The target is a peptidyl-prolyl cis-trans isomerase from Agaricomycetes.

Target sequence: MATSEIVILETSLGEIKLELYTQHAPKTTANFKELAKRGYYNGVVFHRIIADFMIQGGDPTGTGRGGTSIYGQKFEDEISPELRFTGAGILAMANSGPNTNGSQFFITLAPTPFLDKKHTIFGRVLNGMRVVQRLGSVATDPQDRPKEDVKIHKARVEDLAS

Starting minibinder sequence: MSYSFREFRRLYNKLSEKQQEEIQKIVENSDGRITDEELEKIIKIFSERFGVSKDFVDLLRRIFNI

Structure prediction before any mutation:
């Protein structure tokens, strides 16, 4: 039996509370939770934001080409047929093709059905969607990078042992 | 003028269910990042109904390589 776990992202524009789908994506959620616990995401920018589409972060280099997993290498997708990109506030892994998950993730700002089965969905915004929307509205350059850094100041895990 | 994601969504939603499924299959079956060949197939699907500018192609590249 798996339990839902909560990760809090304390960002430049406020807090985002994420519920993790541990039953649907056990390896992915374990990776994300452990990286948060280790402070791996602390100080990490949202390096790519496309208005009305998604916000992307989780790369400690801030370049879009970095990040690794707790497994020491890229790891397999966890695609569930029950989970689809039906709306805003879906938490999913960025990748560079099948089975290339590391540490980078994105949160949707709208339905993105063309991404179904390409990206592991591993959670959702439980609270703080206004913060996600504010992040999604920052000014960006032609490469979709925020003109002024917005970042995760601290990621932390909440214990739901009750 | 750059295309926005809202404009992409508007056009995508005007495609038939079969065209949308075809795009989803191209994306789903990719062995890696969407290749230039795969992108050309997606562009061709849109071009059956719509004029396709360079700016729209650039947007497709941004959208399908997360």
């Amino acid at each position: 039996m798996a339990t839902s776990e909560i990760v809090i992202l304390e960002t430049s524009l406020g807090e985002i509370k994420l519920e993790l789908y541990t039953q649907h994506a056990p390896k992915t959620t374990a990776n994300f939770k452990e990286l948060a616990k280790r402070g791996y995401y602390n100080g990490v920018v949202f390096h790519r934001i496309i208005a009305d589409f998604m916000i992307q972060g989780g790369d400690p280099t801030g370049t879009g080409r970095g990040g690794t997993s707790i497994y020491g290498q890229k790891f397999e997708d966890e695609i569930s047929p029950e989970l689809r990109f039906t709306g805003a506030g879906i938490l999913a892994m960025a990748n560079s093709g099948p089975n290339t998950n590391g540490s980078q993730f994105f949160i949707t700002l709208a339905p993105t059905p063309f991404l179904d089965k390409k990206h592991t969905i591993f959670g959702r915004v439980l609270n703080g969607m206004r913060v996600v929307q504010r992040l999604g509205s920052v000014a960006t350059d032609p490469q979709d990078r925020p003109k002024e850094d917005v970042k995760i100041h601290k990621a932390r895990v909440e214990d739901l042992a009750s | 003028m750059s295309y926005s994601f809202r404009e992409f969504r508007r056009l995508y939603n005007k495609l038939s269910e079969k065209q949308q499924e075809e795009i989803q299959k191209i994306v789903e079956n990719s062995d890696g990042r969407i290749t230039d060949e795969e992108l050309e197939k997606i562009i061709k699907i849109f071009s059956e109904r719509f004029g396709v500018s360079k700016d729209f192609v650039d947007l497709l590249r941004r959208i399908f390589n997360i």

All structures and effects on binding described here are predicted by computation, not measured.

## Mutant 1: positions 24 and 64

With tyrosine in place of Gln24 and tryptophan in place of Phe64, the binder underperforms the starting design in silico. Tyr24 trades a hydrogen bond to the backbone of target Pro113 for one to target Lys117. Trp64 still lies against target Phe114 and bonds to its backbone, but binder Tyr12 loses that ring. The larger side chains may disturb the fit there, and the starting design remains the running best.

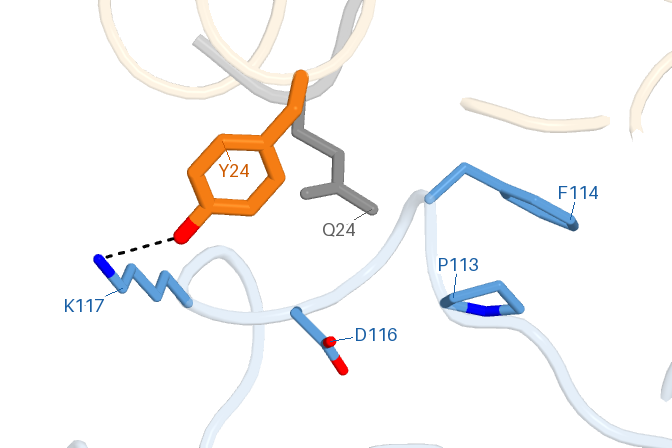
Tyrosine in place of Gln24 near target Pro113, Phe114, Asp116 and Lys117, with the old side chain gray, the new one orange and target residues blue. Only one of the repeated predictions is pictured each time, with dashes for its possible hydrogen bonds; the description keeps to bonds found in a majority of the models.

## Mutant 2: positions 33 and 62

Threonine in place of Arg33 and phenylalanine in place of Arg62 give a mutant that greatly underperforms in silico and cannot be placed reliably on the target. Binder Arg33 only grazes target Ser96, whereas binder Arg62 forms a salt bridge with target Asp144 and a backbone hydrogen bond to target Arg48. An uncharged ring cannot replace the salt bridge, making position 62 the likelier cause.

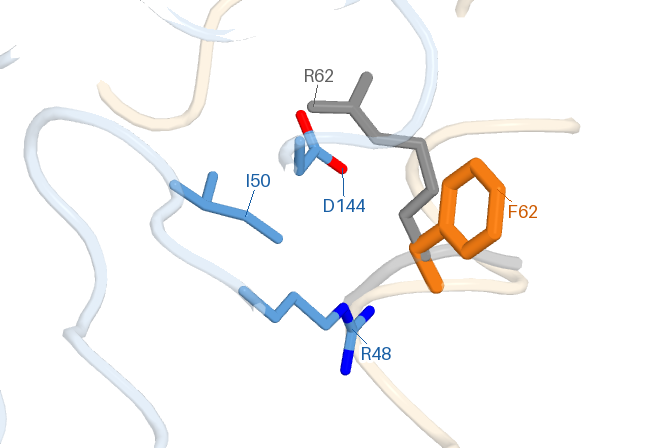
Phenylalanine in place of Arg62, with target Arg48, Ile50 and Asp144.

## Mutant 3: positions 6, 12 and 31

This mutant carries lysine in place of Arg6, phenylalanine in place of Tyr12 and serine in place of Asp31. It matches the running best in silico and is not adopted. Lys6 stays against target Asp52 without the salt bridge, Phe12 preserves the contact with target Phe114, and Ser31 remains peripheral. Neither that bridge nor the tyrosine hydroxyl appears essential here.

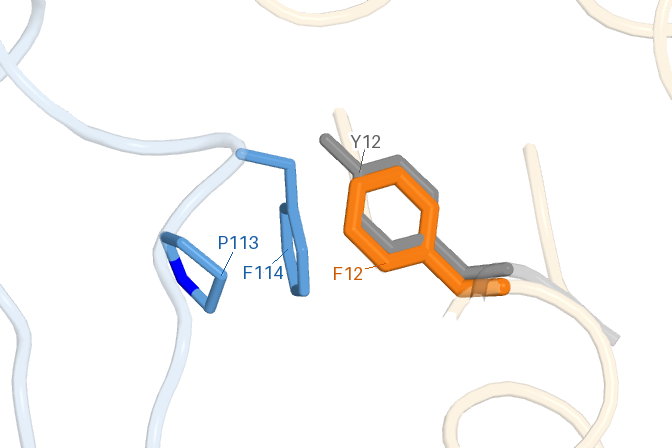
Phenylalanine in place of Tyr12, with target Pro113 and Phe114.

## Mutant 4: positions 5, 8 and 27

Histidine in place of Phe5, isoleucine in place of Phe8 and glutamine in place of Val27 cause the binder to underperform severely in silico. No trustworthy complex emerges. In the running best, both phenylalanines meet target Phe114, Phe5 also covers target Asp52 and Phe53, and Val27 rests against target Lys118. Smaller or more polar replacements plausibly undermine this largely hydrophobic contact surface.

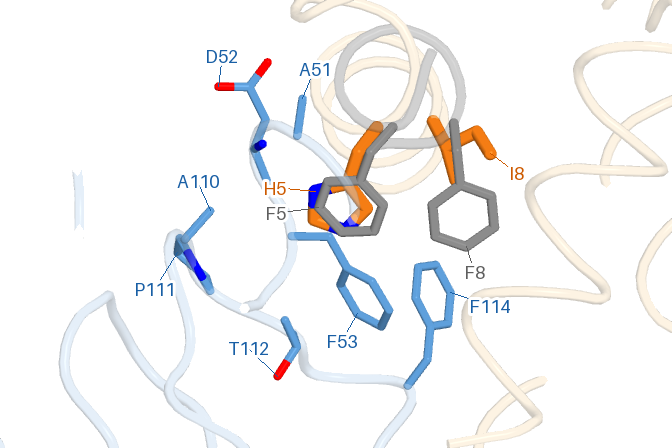
Histidine in place of Phe5 and isoleucine in place of Phe8, with target residues including Asp52, Phe53 and Phe114.

## Mutant 5: positions 5 and 66

Given isoleucine in place of Phe5 and arginine in place of Ile66, the design underperforms by a wide margin in silico, and its position on the target is uncertain. The binder's C-terminal Ile66 normally occupies a pocket lined by target Phe53, Met54, Ala94, Phe106 and His119. A long, charged side chain seems ill suited to such nonpolar surroundings, although losing the Phe5 ring could matter as much.

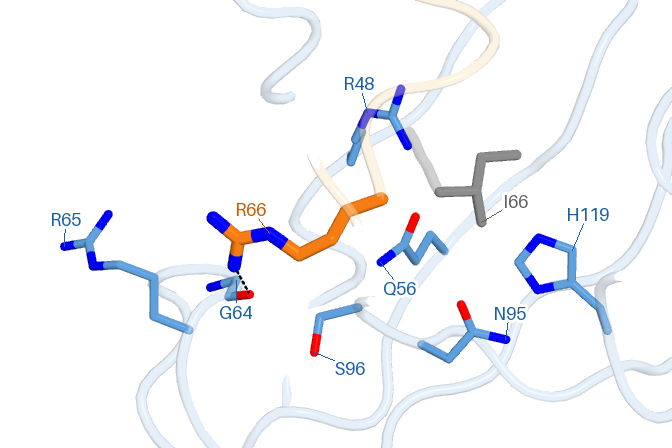
Arginine in place of Ile66, with target residues including Arg48, Gln56, Asn95 and His119.

## Mutant 6: positions 5, 32 and 66

The mutations are leucine in place of Phe5, arginine in place of Gly32 and leucine in place of Ile66. In silico the mutant underperforms heavily, with no dependable binding mode. Binder Gly32 skims target Ser96, Gly97, Pro98 and Lys118, where arginine may lack room. The leucines keep their positions hydrophobic but alter their shapes, and the three effects cannot be separated.

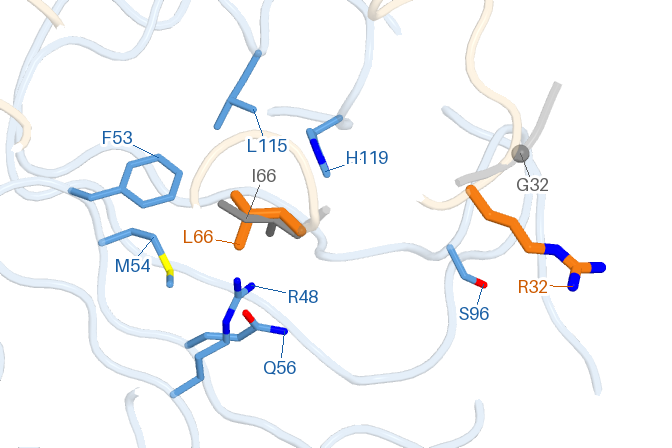
Leucine in place of Ile66 and arginine in place of Gly32, with target residues including Phe53, Met54, Ser96 and His119.

## Mutant 7: positions 5, 33 and 64

Combining isoleucine in place of Phe5, leucine in place of Arg33 and lysine in place of Phe64 yields a binder that greatly underperforms in silico. Its docking is unresolved. Position 33 has little contact to lose, but binder Phe5 and Phe64 both adjoin target Phe114. Removing both rings and introducing a charge probably deprives that residue of nonpolar cover.

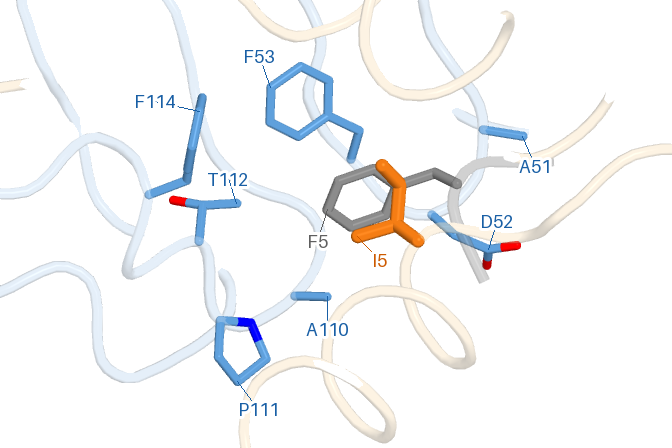
Isoleucine in place of Phe5, with target residues including Asp52, Phe53 and Phe114.

## Mutant 8: positions 6 and 28

With alanine in place of Arg6 and phenylalanine in place of Glu28, the mutant underperforms in silico. Ala6 touches target Asp52 but cannot form a salt bridge, while Phe28 contacts target Lys117 without offering a complementary charge. Since mutant 3 tolerates losing the bridge, the cost may lie in removing charge from these positions altogether.

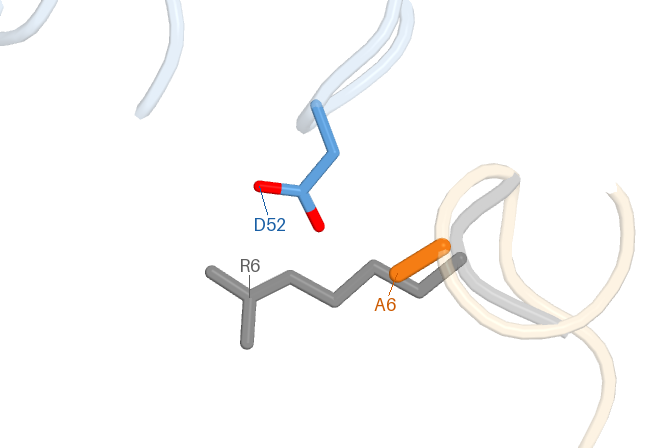
Alanine in place of Arg6, with target Asp52.

## Mutant 9: positions 31, 44 and 66

With glutamate in place of Asp31, glutamine in place of Lys44 and valine in place of Ile66, the mutant outperforms the starting design in silico. It becomes the running best, and all three mutations carry forward.

Val66 retains target Phe53 and Phe106 and the backbone-to-backbone hydrogen bond with target Asn95, while giving up target Met54, Ala94 and His119. Glu31 merely brushes target Gly97 and Pro98, Gln44 has no lasting target contact, and binder Gln24 now leans on target Pro113. The shorter valine may let the binder seat more comfortably, but the contacts do not establish which mutation helps.

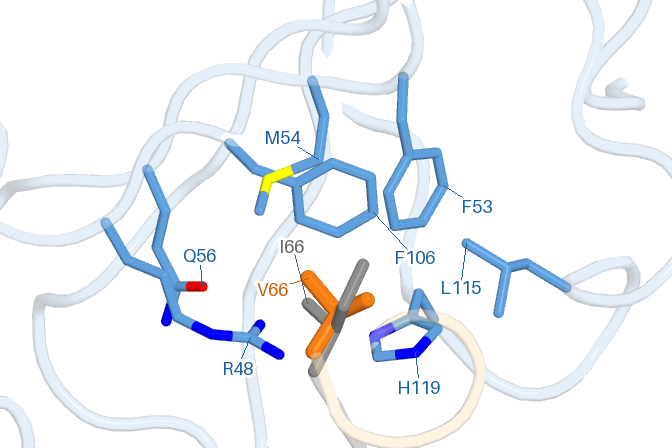
Valine in place of Ile66, with target residues including Phe53, Met54, Phe106 and His119.

## Mutant 10: positions 5 and 27

Leucine in place of Phe5 and tryptophan in place of Val27 make the new running best's derivative underperform sharply in silico. Leu5 keeps the phenylalanine's partners, and Trp27 reaches target Phe114. However, the binder's Phe8, Arg9 and Gln24 lose their packing against target Phe114, Ala110 and Pro113, respectively. The bulky indole may displace its neighbours, at a cost that new contacts elsewhere do not offset.

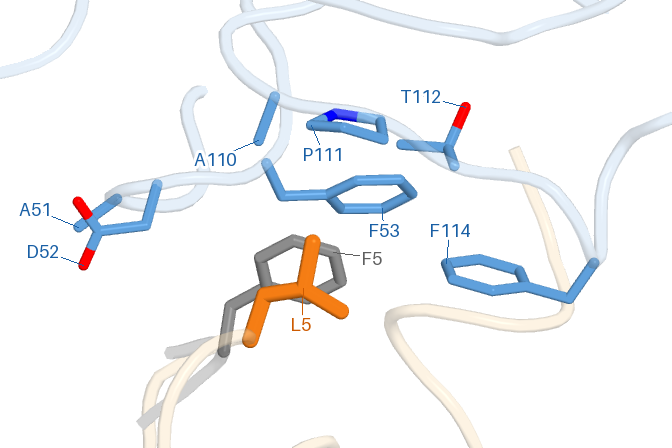
Leucine in place of Phe5, with target residues including Asp52, Phe53 and Phe114.

## Mutant 11: positions 5 and 64

This mutant has methionine in place of Phe5 and tryptophan in place of Phe64, and it underperforms in silico. Met5 holds target Asp52 and Phe53 but misses Phe114. Trp64 again bonds to the backbone of target Phe114, and binder Arg9 gains hydrogen bonds, yet binder Gln24 and Glu28 lose packing against target Pro113 and Lys117. As in mutant 1, extra hydrogen bonds do not seem to compensate for disturbed packing.

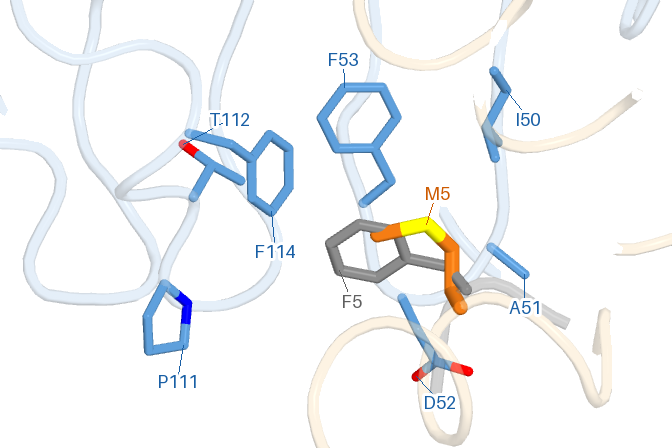
Methionine in place of Phe5, with target residues including Asp52, Phe53 and Phe114.

## Mutant 12: positions 31 and 64

Carrying lysine in place of Glu31 and methionine in place of Phe64, the binder greatly outperforms the running best in silico. Both mutations are carried forward in the new running best.

Met64 preserves the contact with target Phe114 and adds a backbone hydrogen bond to target Lys118. A flexible nonpolar side chain may adapt to this site better than a rigid ring, allowing the main chain to approach. Lys31 only skirts target Ser96, Gly97 and Pro98, but its charge reversal could also contribute, so methionine cannot take sole credit.

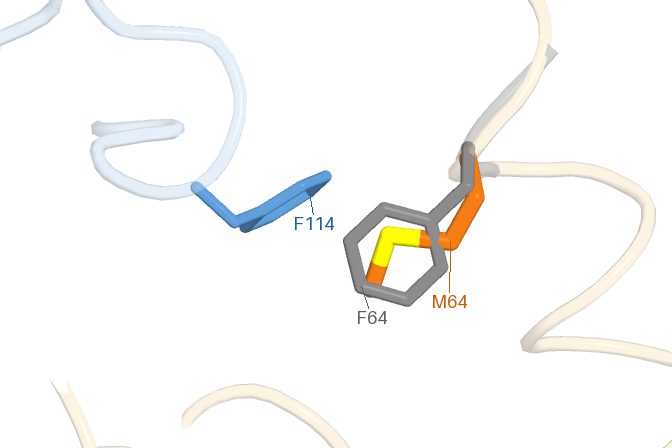
Methionine in place of Phe64, with target Phe114.

## Mutant 13: positions 6, 33 and 63

Lysine in place of Arg6, proline in place of Arg33 and leucine in place of Ile63 produce a design that underperforms in silico. Lys6 forfeits the salt bridge to target Asp52, and binder Arg9 leaves target Pro111. Leu63 still meets target Phe53 and Phe114, while Pro33 stays marginal. Because mutant 3 tolerates Lys6, suspicion falls more on leucine's shape or proline's constraint on the binder loop.

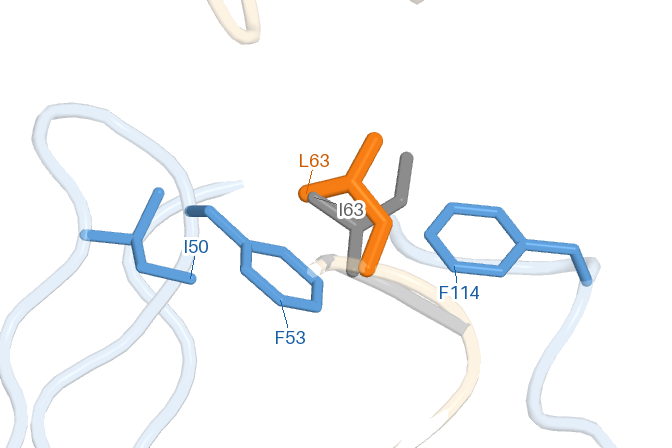
Leucine in place of Ile63, with target Ile50, Phe53 and Phe114.

## Mutant 14: positions 5, 6 and 9

With histidine in place of Phe5, valine in place of Arg6 and lysine in place of Arg9, the mutant underperforms drastically in silico. His5 bonds to the backbone of target Asp52 but loses target Phe114, Val6 cannot form the salt bridge, and Lys9 largely withdraws from target Ala110 and Pro111. Binder Tyr12 and Gln24 also release target Pro113, suggesting that changes to the first helix shift the wider interface.

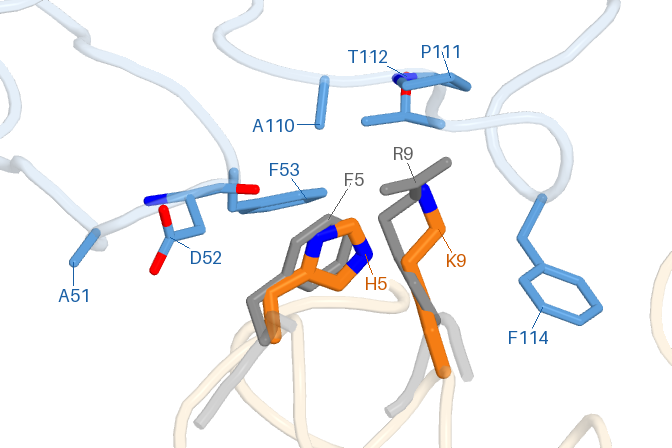
Histidine in place of Phe5 and lysine in place of Arg9, with target residues including Asp52, Ala110, Pro111 and Phe114.

## Mutant 15: positions 23 and 24

Valine in place of Ile23 and lysine in place of Gln24 leave the binder level with the running best in silico, and neither is kept. Val23, like isoleucine, only grazes target Phe114. Lys24 stays against target Pro113 but exchanges the hydrogen bond to its backbone, and the contact with target Phe114, for a salt bridge with target Asp116. The trade appears roughly even.

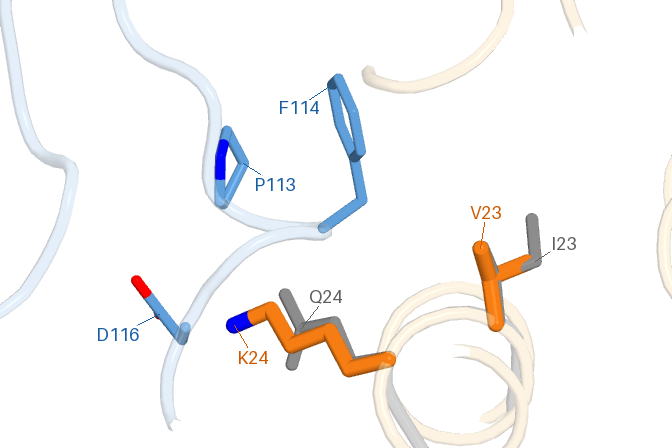
Lysine in place of Gln24 and valine in place of Ile23, with target Pro113, Phe114 and Asp116.

## Mutant 16: positions 28, 62 and 63

The binder receives alanine in place of Glu28, lysine in place of Arg62 and leucine in place of Ile63, and it underperforms in silico. Lys62 maintains the bonds to target Arg48 and Asp144 and also touches target Ile50. Ala28 and Leu63 keep their predecessors' partners. The contacts leave the decline unexplained, although alanine removes a negative charge beside target Lys117.

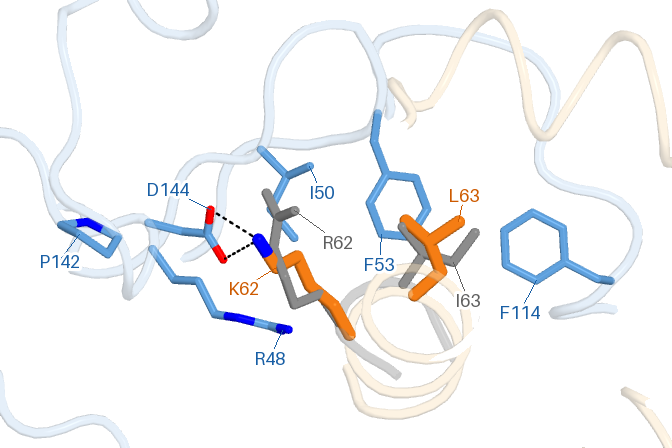
Lysine in place of Arg62 and leucine in place of Ile63, with target residues including Arg48, Phe53, Phe114 and Asp144.

## Mutant 17: positions 5, 33 and 65

With leucine in place of Phe5, glutamine in place of Arg33 and phenylalanine in place of Asn65, the design underperforms by a large margin in silico. Leu5 retains its partners, Gln33 drifts from target Ser96, and Phe65 preserves the backbone hydrogen bond to target Arg48. Elsewhere, binder Arg6 and Arg9 lose packing against target Asp52 and Ala110, and binder Gln24 loses its hydrogen bond to target Pro113. As in mutant 10, leucine may support the surrounding interface less well than phenylalanine.

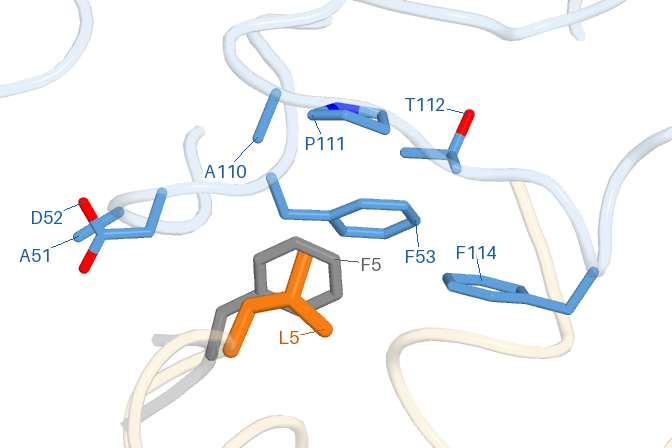
Leucine in place of Phe5, shown with target Asp52, Phe53, Phe114 and their neighbours.

## Mutant 18: positions 22 and 63

Lysine in place of Glu22 and leucine in place of Ile63 give a mutant that underperforms in silico. Position 22 has no persistent target contact with either residue, while Leu63 keeps target Phe53 and Phe114 and adds target Ile50. Every mutant containing Leu63 underperforms, which suggests a preference for isoleucine's branching, though an indirect effect of Lys22 remains possible.

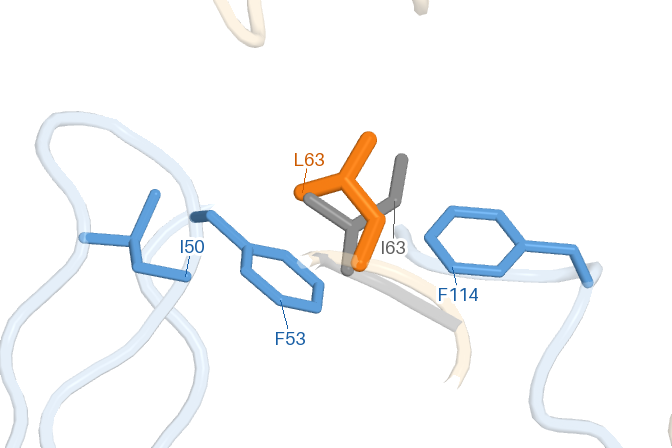
Leucine in place of Ile63, beside target Ile50, Phe53 and Phe114.

## What the predictions favor

The best design overall is mutant 12, which greatly outperforms the starting design in silico and has a confidently predicted interface. It differs from the start by Lys31, Gln44, Met64 and Val66.

Final sequence: MSYSFREFRRLYNKLSEKQQEEIQKIVENSKGRITDEELEKIIQIFSERFGVSKDFVDLLRRIMNV

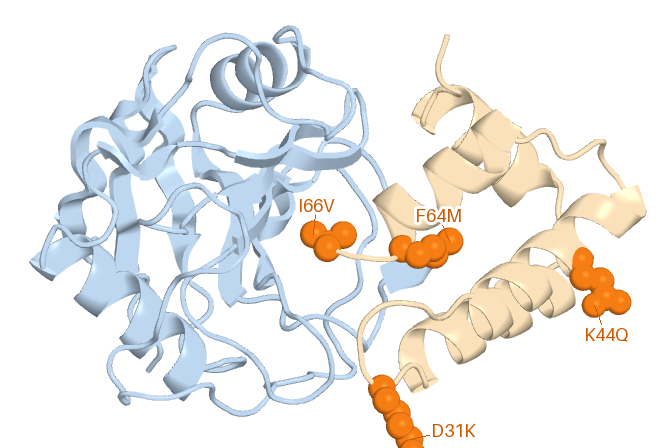
The final complex, with the target pale blue, the binder pale orange and side chains that differ from the start shown as orange spheres.

The predictions favor close nonpolar cover of target Phe53 and Phe114, supplied by binder Phe5, Phe8, Ile63 and Met64. Every mutant that replaces Phe5 underperforms, though always alongside other mutations. The best design pairs flexible methionine at position 64 with compact valine at position 66, whose side chain meets target Phe53 and Phe106 while its backbone bonds to target Asn95.

Around this core, the predictions favor a positive charge at binder position 62 for target Asp144, and retention of binder Arg6 by target Asp52, Arg9 by target Ala110 and Pro111, and Glu28 by target Lys117. Lysine appears tolerable at positions 6 and 24, as does phenylalanine at 12. Within the limits of combined mutations, the predictions argue against tryptophan at 27 or 64, leucine at 63, charged side chains at 64 or 66, and new hydrogen bonds gained at the expense of packing around target Pro113 and Phe114.